A helical minibinder against a DUF3365 domain-containing protein

A phenylalanine on a strand is the lone aromatic residue of this site on a DUF3365 domain-containing protein from Rhodospirillales. Around it, strands and helices present a mixture of aliphatic, polar and charged side chains. Every structure described here, and every gain, loss or lack of effect, was computed rather than measured.

Target sequence: MLKGVMTGLLFGCLAASPAMAQDMEALKGEAKNVMMKFGGALKGELKAGMEAGGPVNAIGVCNEKAPAIAAKVSGETGWTVRRTSHKLRNPASAPDALEQKVLQTFLDRIAKGEAAADLAFATVVEENGKKTFRFIKAIPTEELCLNCHGEKLNPEVVAKLDKVYPGDKARGFKPGEMRGVFTLSKPL

Starting binder, 68 residues: SYAELLRDSMEELYAMFQADVRRGLLSRERRREMERLAAAFAEASRRGDEPGMERYWQRFQSALLRPN

Computed backbone of the complex, before any changes:
Amino acid sequence: MLKGVMTGLLFGCLAASPAMAQDMEALKGEAKNVMMKFGGALKGELKAGMEAGGPVNAIGVCNEKAPAIAAKVSGETGWTVRRTSHKLRNPASAPDALEQKVLQTFLDRIAKGEAAADLAFATVVEENGKKTFRFIKAIPTEELCLNCHGEKLNPEVVAKLDKVYPGDKARGFKPGEMRGVFTLSKPL
Amino acid sequence: SYAELLRDSMEELYAMFQADVRRGLLSRERRREMERLAAAFAEASRRGDEPGMERYWQRFQSALLRPN
């Protein structure tokens, strides 16, 4: 009699999976996978653009491709993914209130000696009556990024940036310096 | 668990609040209101009052992220 009751309880435990999907560590893992898909696709487009016509050609390619890549990733995963920065190239990428605070926090931690590559932030927020998991990850300036974001820009690159992105602030970065963040969200 | 998610979130939001206090960005009234909300969240958490935790967390977040 008692042994038969224990068997029924084990069967019921499989139906409780939705509550475990809200685990902070599981959500962080999902966010990292989505971020890598998005970032990898953008990096591939950057490399293809550089190979096709150097850094002048690459400037517009990633910005033009980013919305389609983000939409594809969103359709496959249910996450929203984009980039923002404390030094904007594209004004349409302006940070929201949470992102502004996280960017400042990351800058303060870097000023205290932490490496940009080690900085991530994750929290749940409520927006318009909906609960959303937010994941924000610092983007260190890599060698490939210096062609368009560095201190010594080709004059043709400068001319194109000034024409396409009037008021661009996303230049003068050193290797390893934070140039912005990936910012991801998932409805809960 | 959802309660653990709320507690983890509240820790992150509280750290951001403390940074705002250190920067002098909050009025005395707003600082005191936010401290009361954080204390209410902690009390709800001790009681296992998940709806209460959620309400105080929502109010704290709103005060923290309010523009201007």
């Amino acid at each position: 009699m008692l042994k038969g009751v224990m068997t029924g309880l084990l069967f019921g435990c499989l139906a409780a999976s939705p509550a475990m999907a809200q685990d902070m560590e599981a959500l962080k893992g999902e966010a990292k996978n989505v971020m890598m898909k998005f970032g990898g696709a953008l990096k591939g487009e950057l490399k293809a653009g550089m190979e096709a016509g150097g850094p002048v050609n690459a400037i517009g390619v990633c910005n033009e491709k980013a919305p389609a890549i983000a939409a594809k990733v969103s359709g496959e995963t249910g996450w929203t993914v984009r980039r923002t920065s404390h030094k904007l190239r594209n004004p349409a990428s302006a940070p929201d209130a949470l992102e502004q605070k996280v960017l400042q926090t990351f800058l303060d931690r870097i000023a205290k000696g932490e490496a940009a590559a080690d900085l991530a932030f994750a929290t749940v927020v409520e927006e318009n009556g909906k609960k959303t998991f937010r994941f924000i990850k610092a983007i260190p300036t890599e060698e490939l990024c210096l062609n368009c974001h560095g201190e010594k820009l080709n004059p043709e690159v400068v001319a194109k940036l000034d024409k396409v992105y009037p008021g661009d602030k996303a230049r003068g970065f050193k290797p390893g310096e934070m140039r912005g963040v990936f910012t991801l969200s998932k409805p809960l | 668990s959802y309660a653990e998610l709320l507690r983890d979130s509240m820790e992150e939001l509280y750290a951001m609040f403390q940074a705002d206090v250190r920067r002098g960005l909050l009025s005395r009234e707003r600082r005191r209101e936010m401290e009361r909300l954080a204390a209410a969240f902690a009390e709800a958490s001790r009681r296992g009052d998940e709806p209460g935790m959620e309400r105080y967390w929502q109010r704290f977040q709103s005060a923290l992220l309010r523009p201007n």

The binder met the target with its first helix, which carried Ser9 and Met16, and its third, which carried Trp57, Gln61 and Leu65. Each design was made from the best one so far, called the parent, and compared with it. Edits always refer to the binder, and target residues are identified as such.

1. Leu5→Val + Gln58→His. Leu5 had rested against target Met24 and Val124, while Gln58 had hydrogen-bonded to target Glu126. The design ranked about level with the parent, which stayed. Both replacements preserved these contacts, suggesting some latitude at either position.

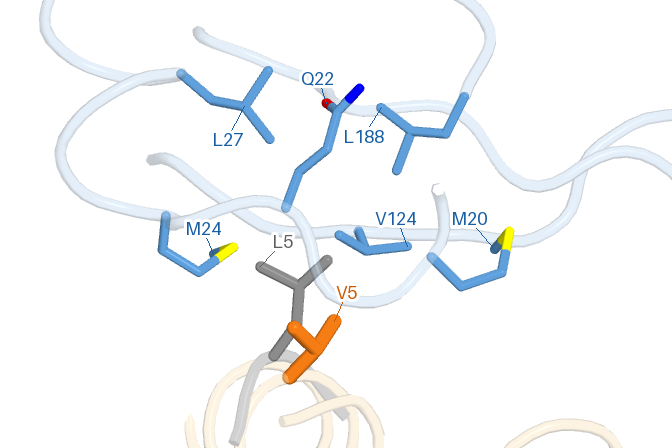
Leu5→Val near target Met24, Leu27 and Val124, with the old side chain gray, the new one orange and target residues blue. These views use one predicted model apiece and draw its polar contacts as dashes; some don't hold up in repeat predictions, and the text doesn't count them.

2. Gln58→Asn + Leu65→Trp. Gln58 had lain against target Glu126, and Leu65 against target Ala97, Leu98 and Lys101. Predicted binding was weaker. Asn58 kept the hydrogen bond but lost the packing, and Trp65 reached the same neighbours as leucine. Elsewhere, binder Leu5 lost touch with target Met24. The indole may have been too bulky, though neither edit was tested alone.

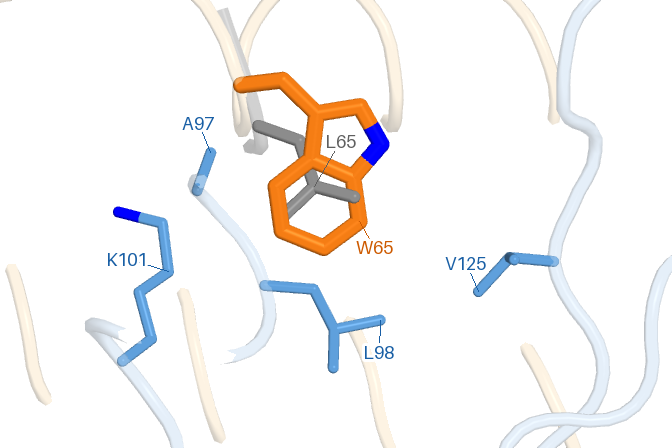
Leu65→Trp beside target Ala97, Leu98, Lys101 and Val125.

3. Met16→Phe + Leu64→Ser. Met16 had sat among target Leu98, Lys101, Val102 and Phe121, and Leu64 had touched the same lysine. This pair ranked lower. Phe16 retained methionine's partners and Ser64 made a backbone hydrogen bond to target Lys101, but binder Ser9 lost its bond to target Thr123. Either a rigid ring or the loss of leucine's nonpolar surface could have been responsible.

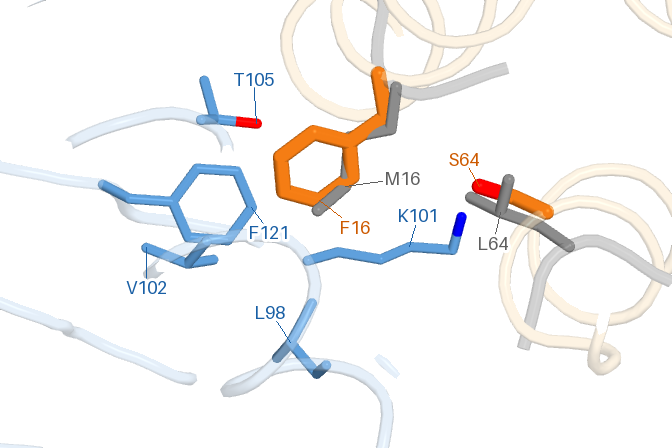
Met16→Phe + Leu64→Ser among target Leu98, Lys101, Val102 and Phe121.

4. Ala42→Leu. Ala42, on the second helix, had made no lasting contact with the target. The ranking was essentially unchanged, and the edit was not kept. Leucine also stayed clear of the interface, which probably explains the indifference, although the binder shifted and its Leu5 parted from target Met24.

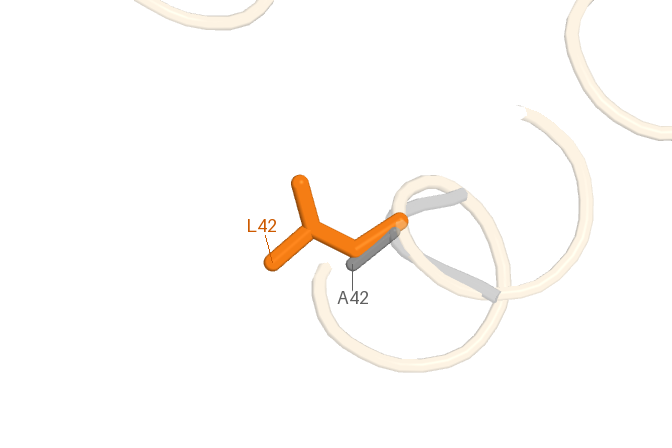
Ala42→Leu, with no target residue near enough to be drawn.

5. Leu5→His. The leucine had spanned target Met24 and Val124. Predicted binding stayed about the same, and the parent was retained. In a shifted pose, His5 touched target Met24 and Glu25. Binder Ser9 lost its hydrogen bonds to the strand, while binder Gln61 gained one to target Thr123, so new contacts may have offset the losses.

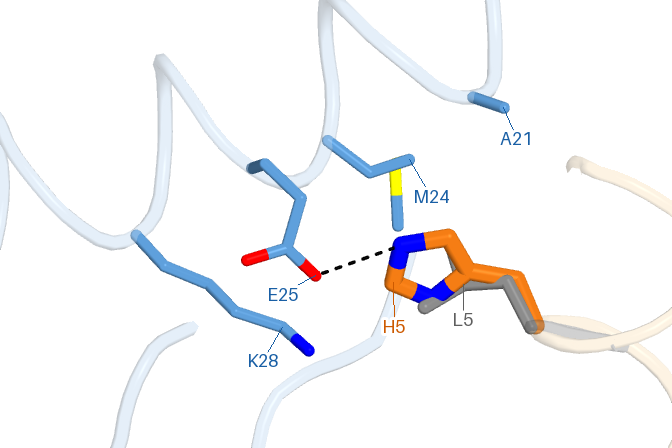
Leu5→His near target Met24, Glu25 and Lys28, with the old binder laid onto the new pose.

6. Asp8→Gln + Gln58→Leu. Asp8, on the first helix, had touched target Met24, and Gln58 had hydrogen-bonded to target Glu126. The design ranked higher and became the parent. Both positions kept their partners, although Leu58 could offer only packing. Removing a charge beside methionine may have helped, as may placing leucine along glutamate's methylene groups, but the effects were not separated.

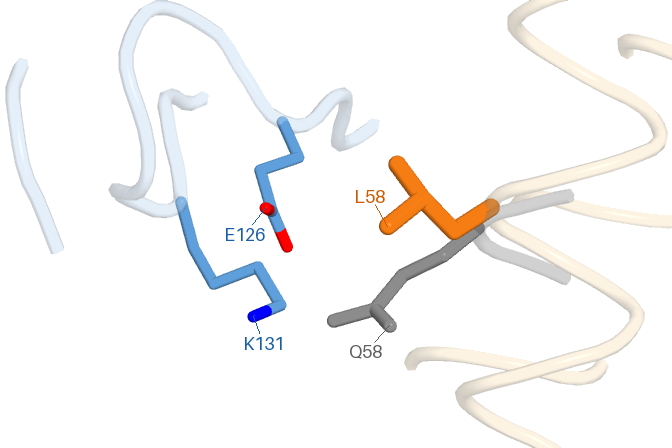
Gln58→Leu beside target Glu126 and Lys131.

7. Ser9→Pro + Leu64→Ile. Ser9 had hydrogen-bonded to target Thr123 and the backbone of target Val124, while Leu64 had leaned on target Lys101. Predicted binding was far weaker. Pro9 merely touched the threonine, Ile64 scarcely reached the lysine, and binder Glu54 and Trp57 lost interactions with target Lys131. Proline lacks a hydroxyl and strains helices, making it a plausible cause, though isoleucine may have contributed.

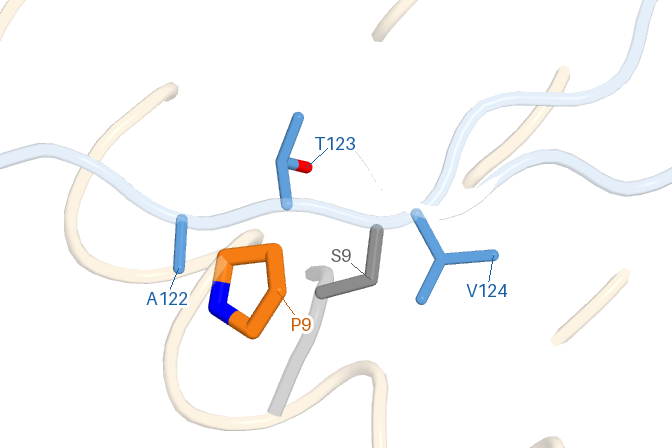
Ser9→Pro opposite target Ala122, Thr123 and Val124.

8. Ser1→Trp + Gln8→Leu. The terminal serine had no regular partner, and Gln8 had touched target Met24. Together the edits ranked worse. Trp1 reached target Gln22 and Asp23, and Leu8 remained against the methionine. These contacts do not explain the decline.

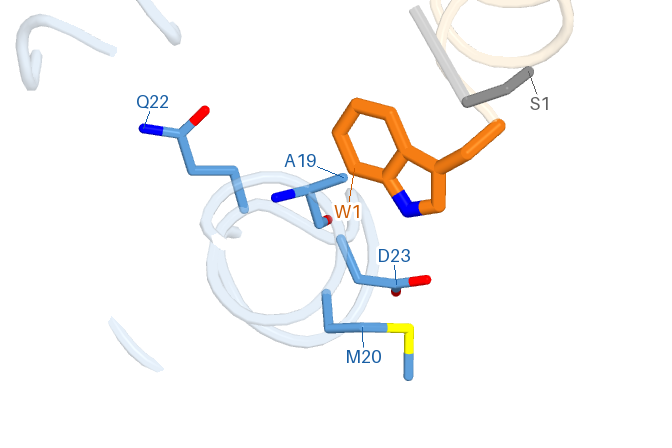
Ser1→Trp near target Gln22 and Asp23.

9. Glu4→Val + Leu65→Asp. Glu4, on the first helix, had made no consistent contact, whereas Leu65 had covered target Ala97, Leu98 and Lys101. The design ranked far lower. It could not be placed reliably on the target, so no new contacts could be assigned. The cost of burying a carboxylate against a largely nonpolar patch is a likely reason, but valine's poor helix propensity could also have mattered.

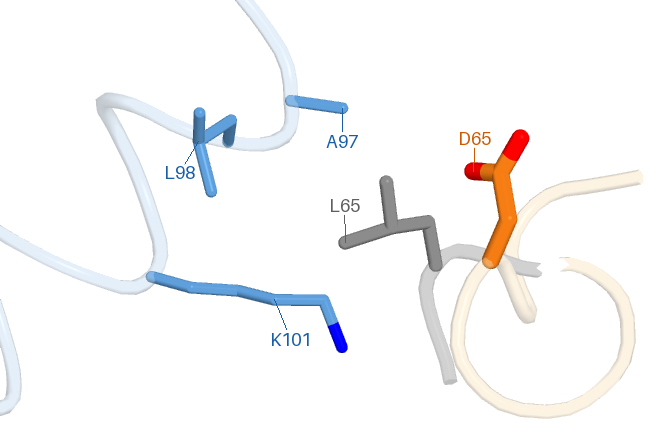
Leu65→Asp with target Ala97, Leu98 and Lys101.

10. Met16→Leu. In the parent, Met16 had contacted target Leu98, Lys101 and Phe121. This edit was predicted to strengthen binding greatly and was carried forward. Leu16 nestled against target Lys101, Val102 and Phe121. So modest a change in neighbours hardly accounts for the size of the gain. Leucine, less flexible than methionine and smaller than phenylalanine, may simply have matched the hydrophobic surface more closely.

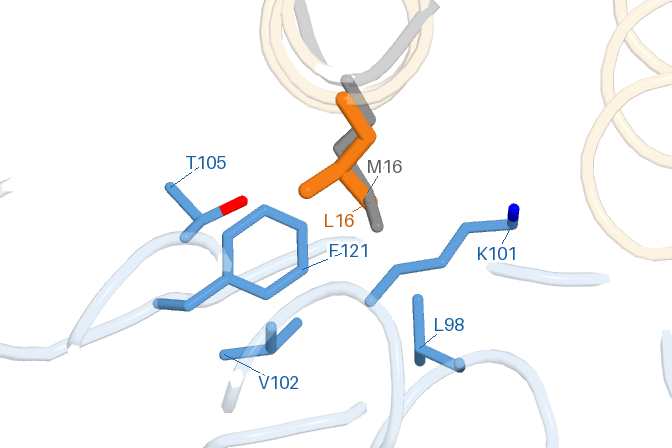
Met16→Leu among target Leu98, Lys101, Val102 and Phe121.

11. Gln61→Leu. Gln61 had lain over target Val125 and hydrogen-bonded to the backbone of target Glu126. The result ranked below the parent. Leu61 touched both residues but could not form the bond, which suggests that nonpolar contact was an inadequate substitute for satisfying the strand's backbone.

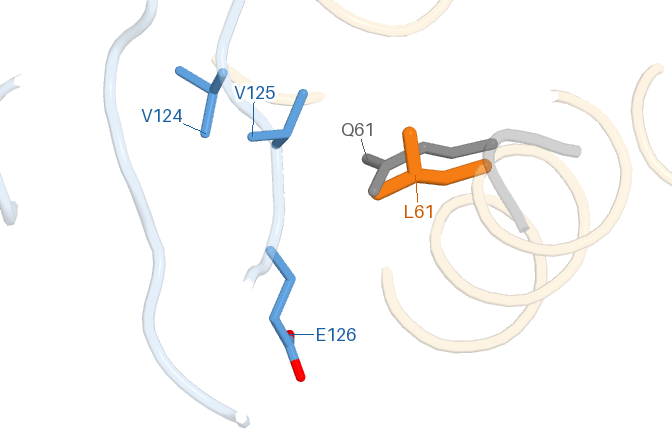
Gln61→Leu against target Val124, Val125 and Glu126.

12. Tyr2→His. Tyr2, at the start of the first helix, had rested on target Lys131. Predicted binding scarcely changed, and tyrosine was kept. His2 met the same lysine, so either ring apparently served.

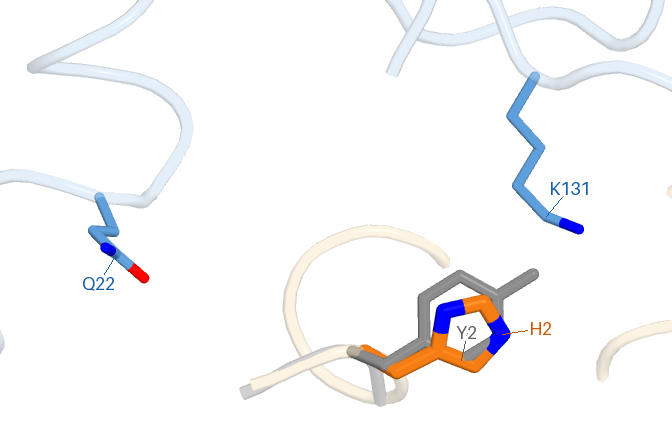
Tyr2→His near target Gln22 and Lys131.

13. Glu12→Gln + Trp57→Gln. Glu12, on the first helix, had touched target Phe121, while Trp57 had spread across target Val124, Val125, Glu126 and Lys131. The design ranked better and replaced the parent. Gln12 stayed on the phenylalanine, and Gln57 hydrogen-bonded to the backbone of target Val124. Binder Leu5 reached target Leu27, binder Ser9 now bonded to target Thr123 through its own backbone, and binder Glu54 lost both its salt bridge to target Lys131 and its proximity to the like charge of target Glu126. The new strand bond, reduced repulsion or a neutral amide beside the ring may have helped, but neither edit can be credited alone.

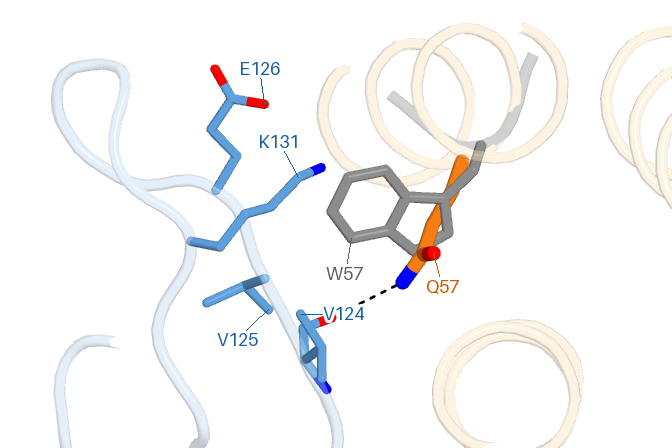
Trp57→Gln beside target Val124, Val125, Glu126 and Lys131.

14. Glu54→Asp. Glu54, on the third helix, had remained in contact with target Lys131. The design ranked much like the parent and was not adopted. Asp54 formed a salt bridge with that lysine, but such pairs often contribute little when exposed to water, as may have happened here.

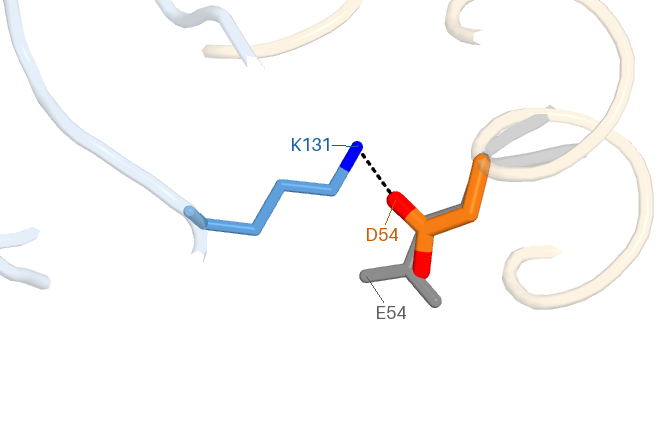
Glu54→Asp next to target Lys131.

15. Leu58→Val. Leu58 had lain alongside target Glu126. The edit was predicted to leave binding about the same, and leucine stayed. Val58 maintained the contact, implying that a smaller aliphatic group sufficed.

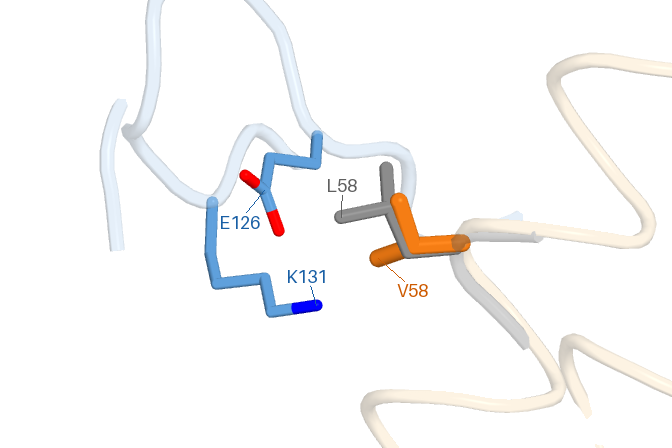
Leu58→Val beside target Glu126 and Lys131.

16. Arg23→Gln + Gln61→Leu. Arg23, on the first helix, had touched target Gln104 and formed a salt bridge with target Asp108, while Gln61 had bonded to the backbone of target Glu126. Predicted binding was much weaker. Gln23 offered the aspartate only a neutral hydrogen bond, Leu61 touched only target Val125, and binder Gln57 lost its strand bond. Gln61→Leu alone had cost less in an earlier parent, so the missing salt bridge or the disturbance of Gln57 may have deepened the loss.

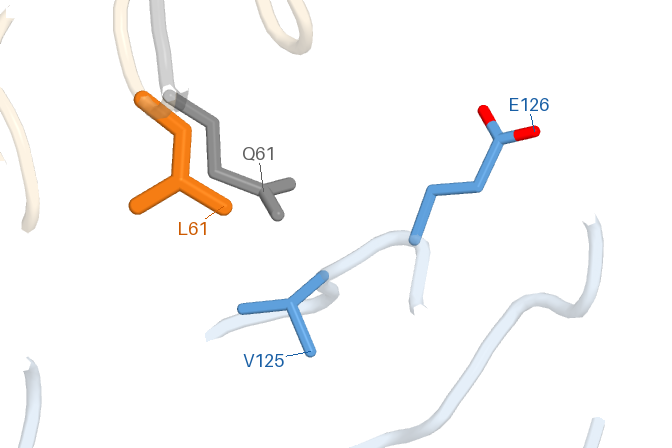
Gln61→Leu against target Val125 and Glu126.

The best design overall was design 13, carrying Asp8→Gln + Glu12→Gln + Met16→Leu + Trp57→Gln + Gln58→Leu. It ranked far higher than the starting binder, and its interface was predicted with confidence.

Final binder: SYAELLRQSMEQLYALFQADVRRGLLSRERRREMERLAAAFAEASRRGDEPGMERYQLRFQSALLRPN

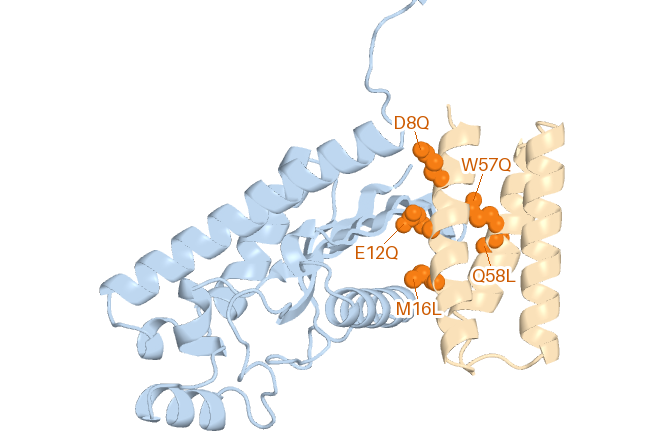
The final complex, with the target pale blue, the binder pale orange and side chains that differ from the start as orange spheres.

The predictions favored compact hydrophobic side chains facing the target's helix and phenylalanine, and hydrogen-bonding side chains along its strand. The clearest preference was for binder Leu16 against target Lys101, Val102 and Phe121, with binder Leu64 and Leu65 covering the adjoining helical surface. Binder Ser9, Gln57 and Gln61 engaged the backbone of target Val124 and Glu126, although only Gln61 was tested alone. Binder Arg23 paired with target Asp108, and the unedited Asp20 with target Lys101. Neutral amides at binder positions 8 and 12 and an aliphatic residue at 58 accompanied gains, while positions 2, 5, 42 and 54 tolerated the replacements tried.

The predictions disfavored trading the hydrogen bond of binder Gln61 for nonpolar contact. On the less certain evidence of paired edits, they also argued against proline at binder position 9, an aromatic ring at 16, loss of the positive charge at 23, serine or isoleucine at 64, and a bulky or acidic residue at 65.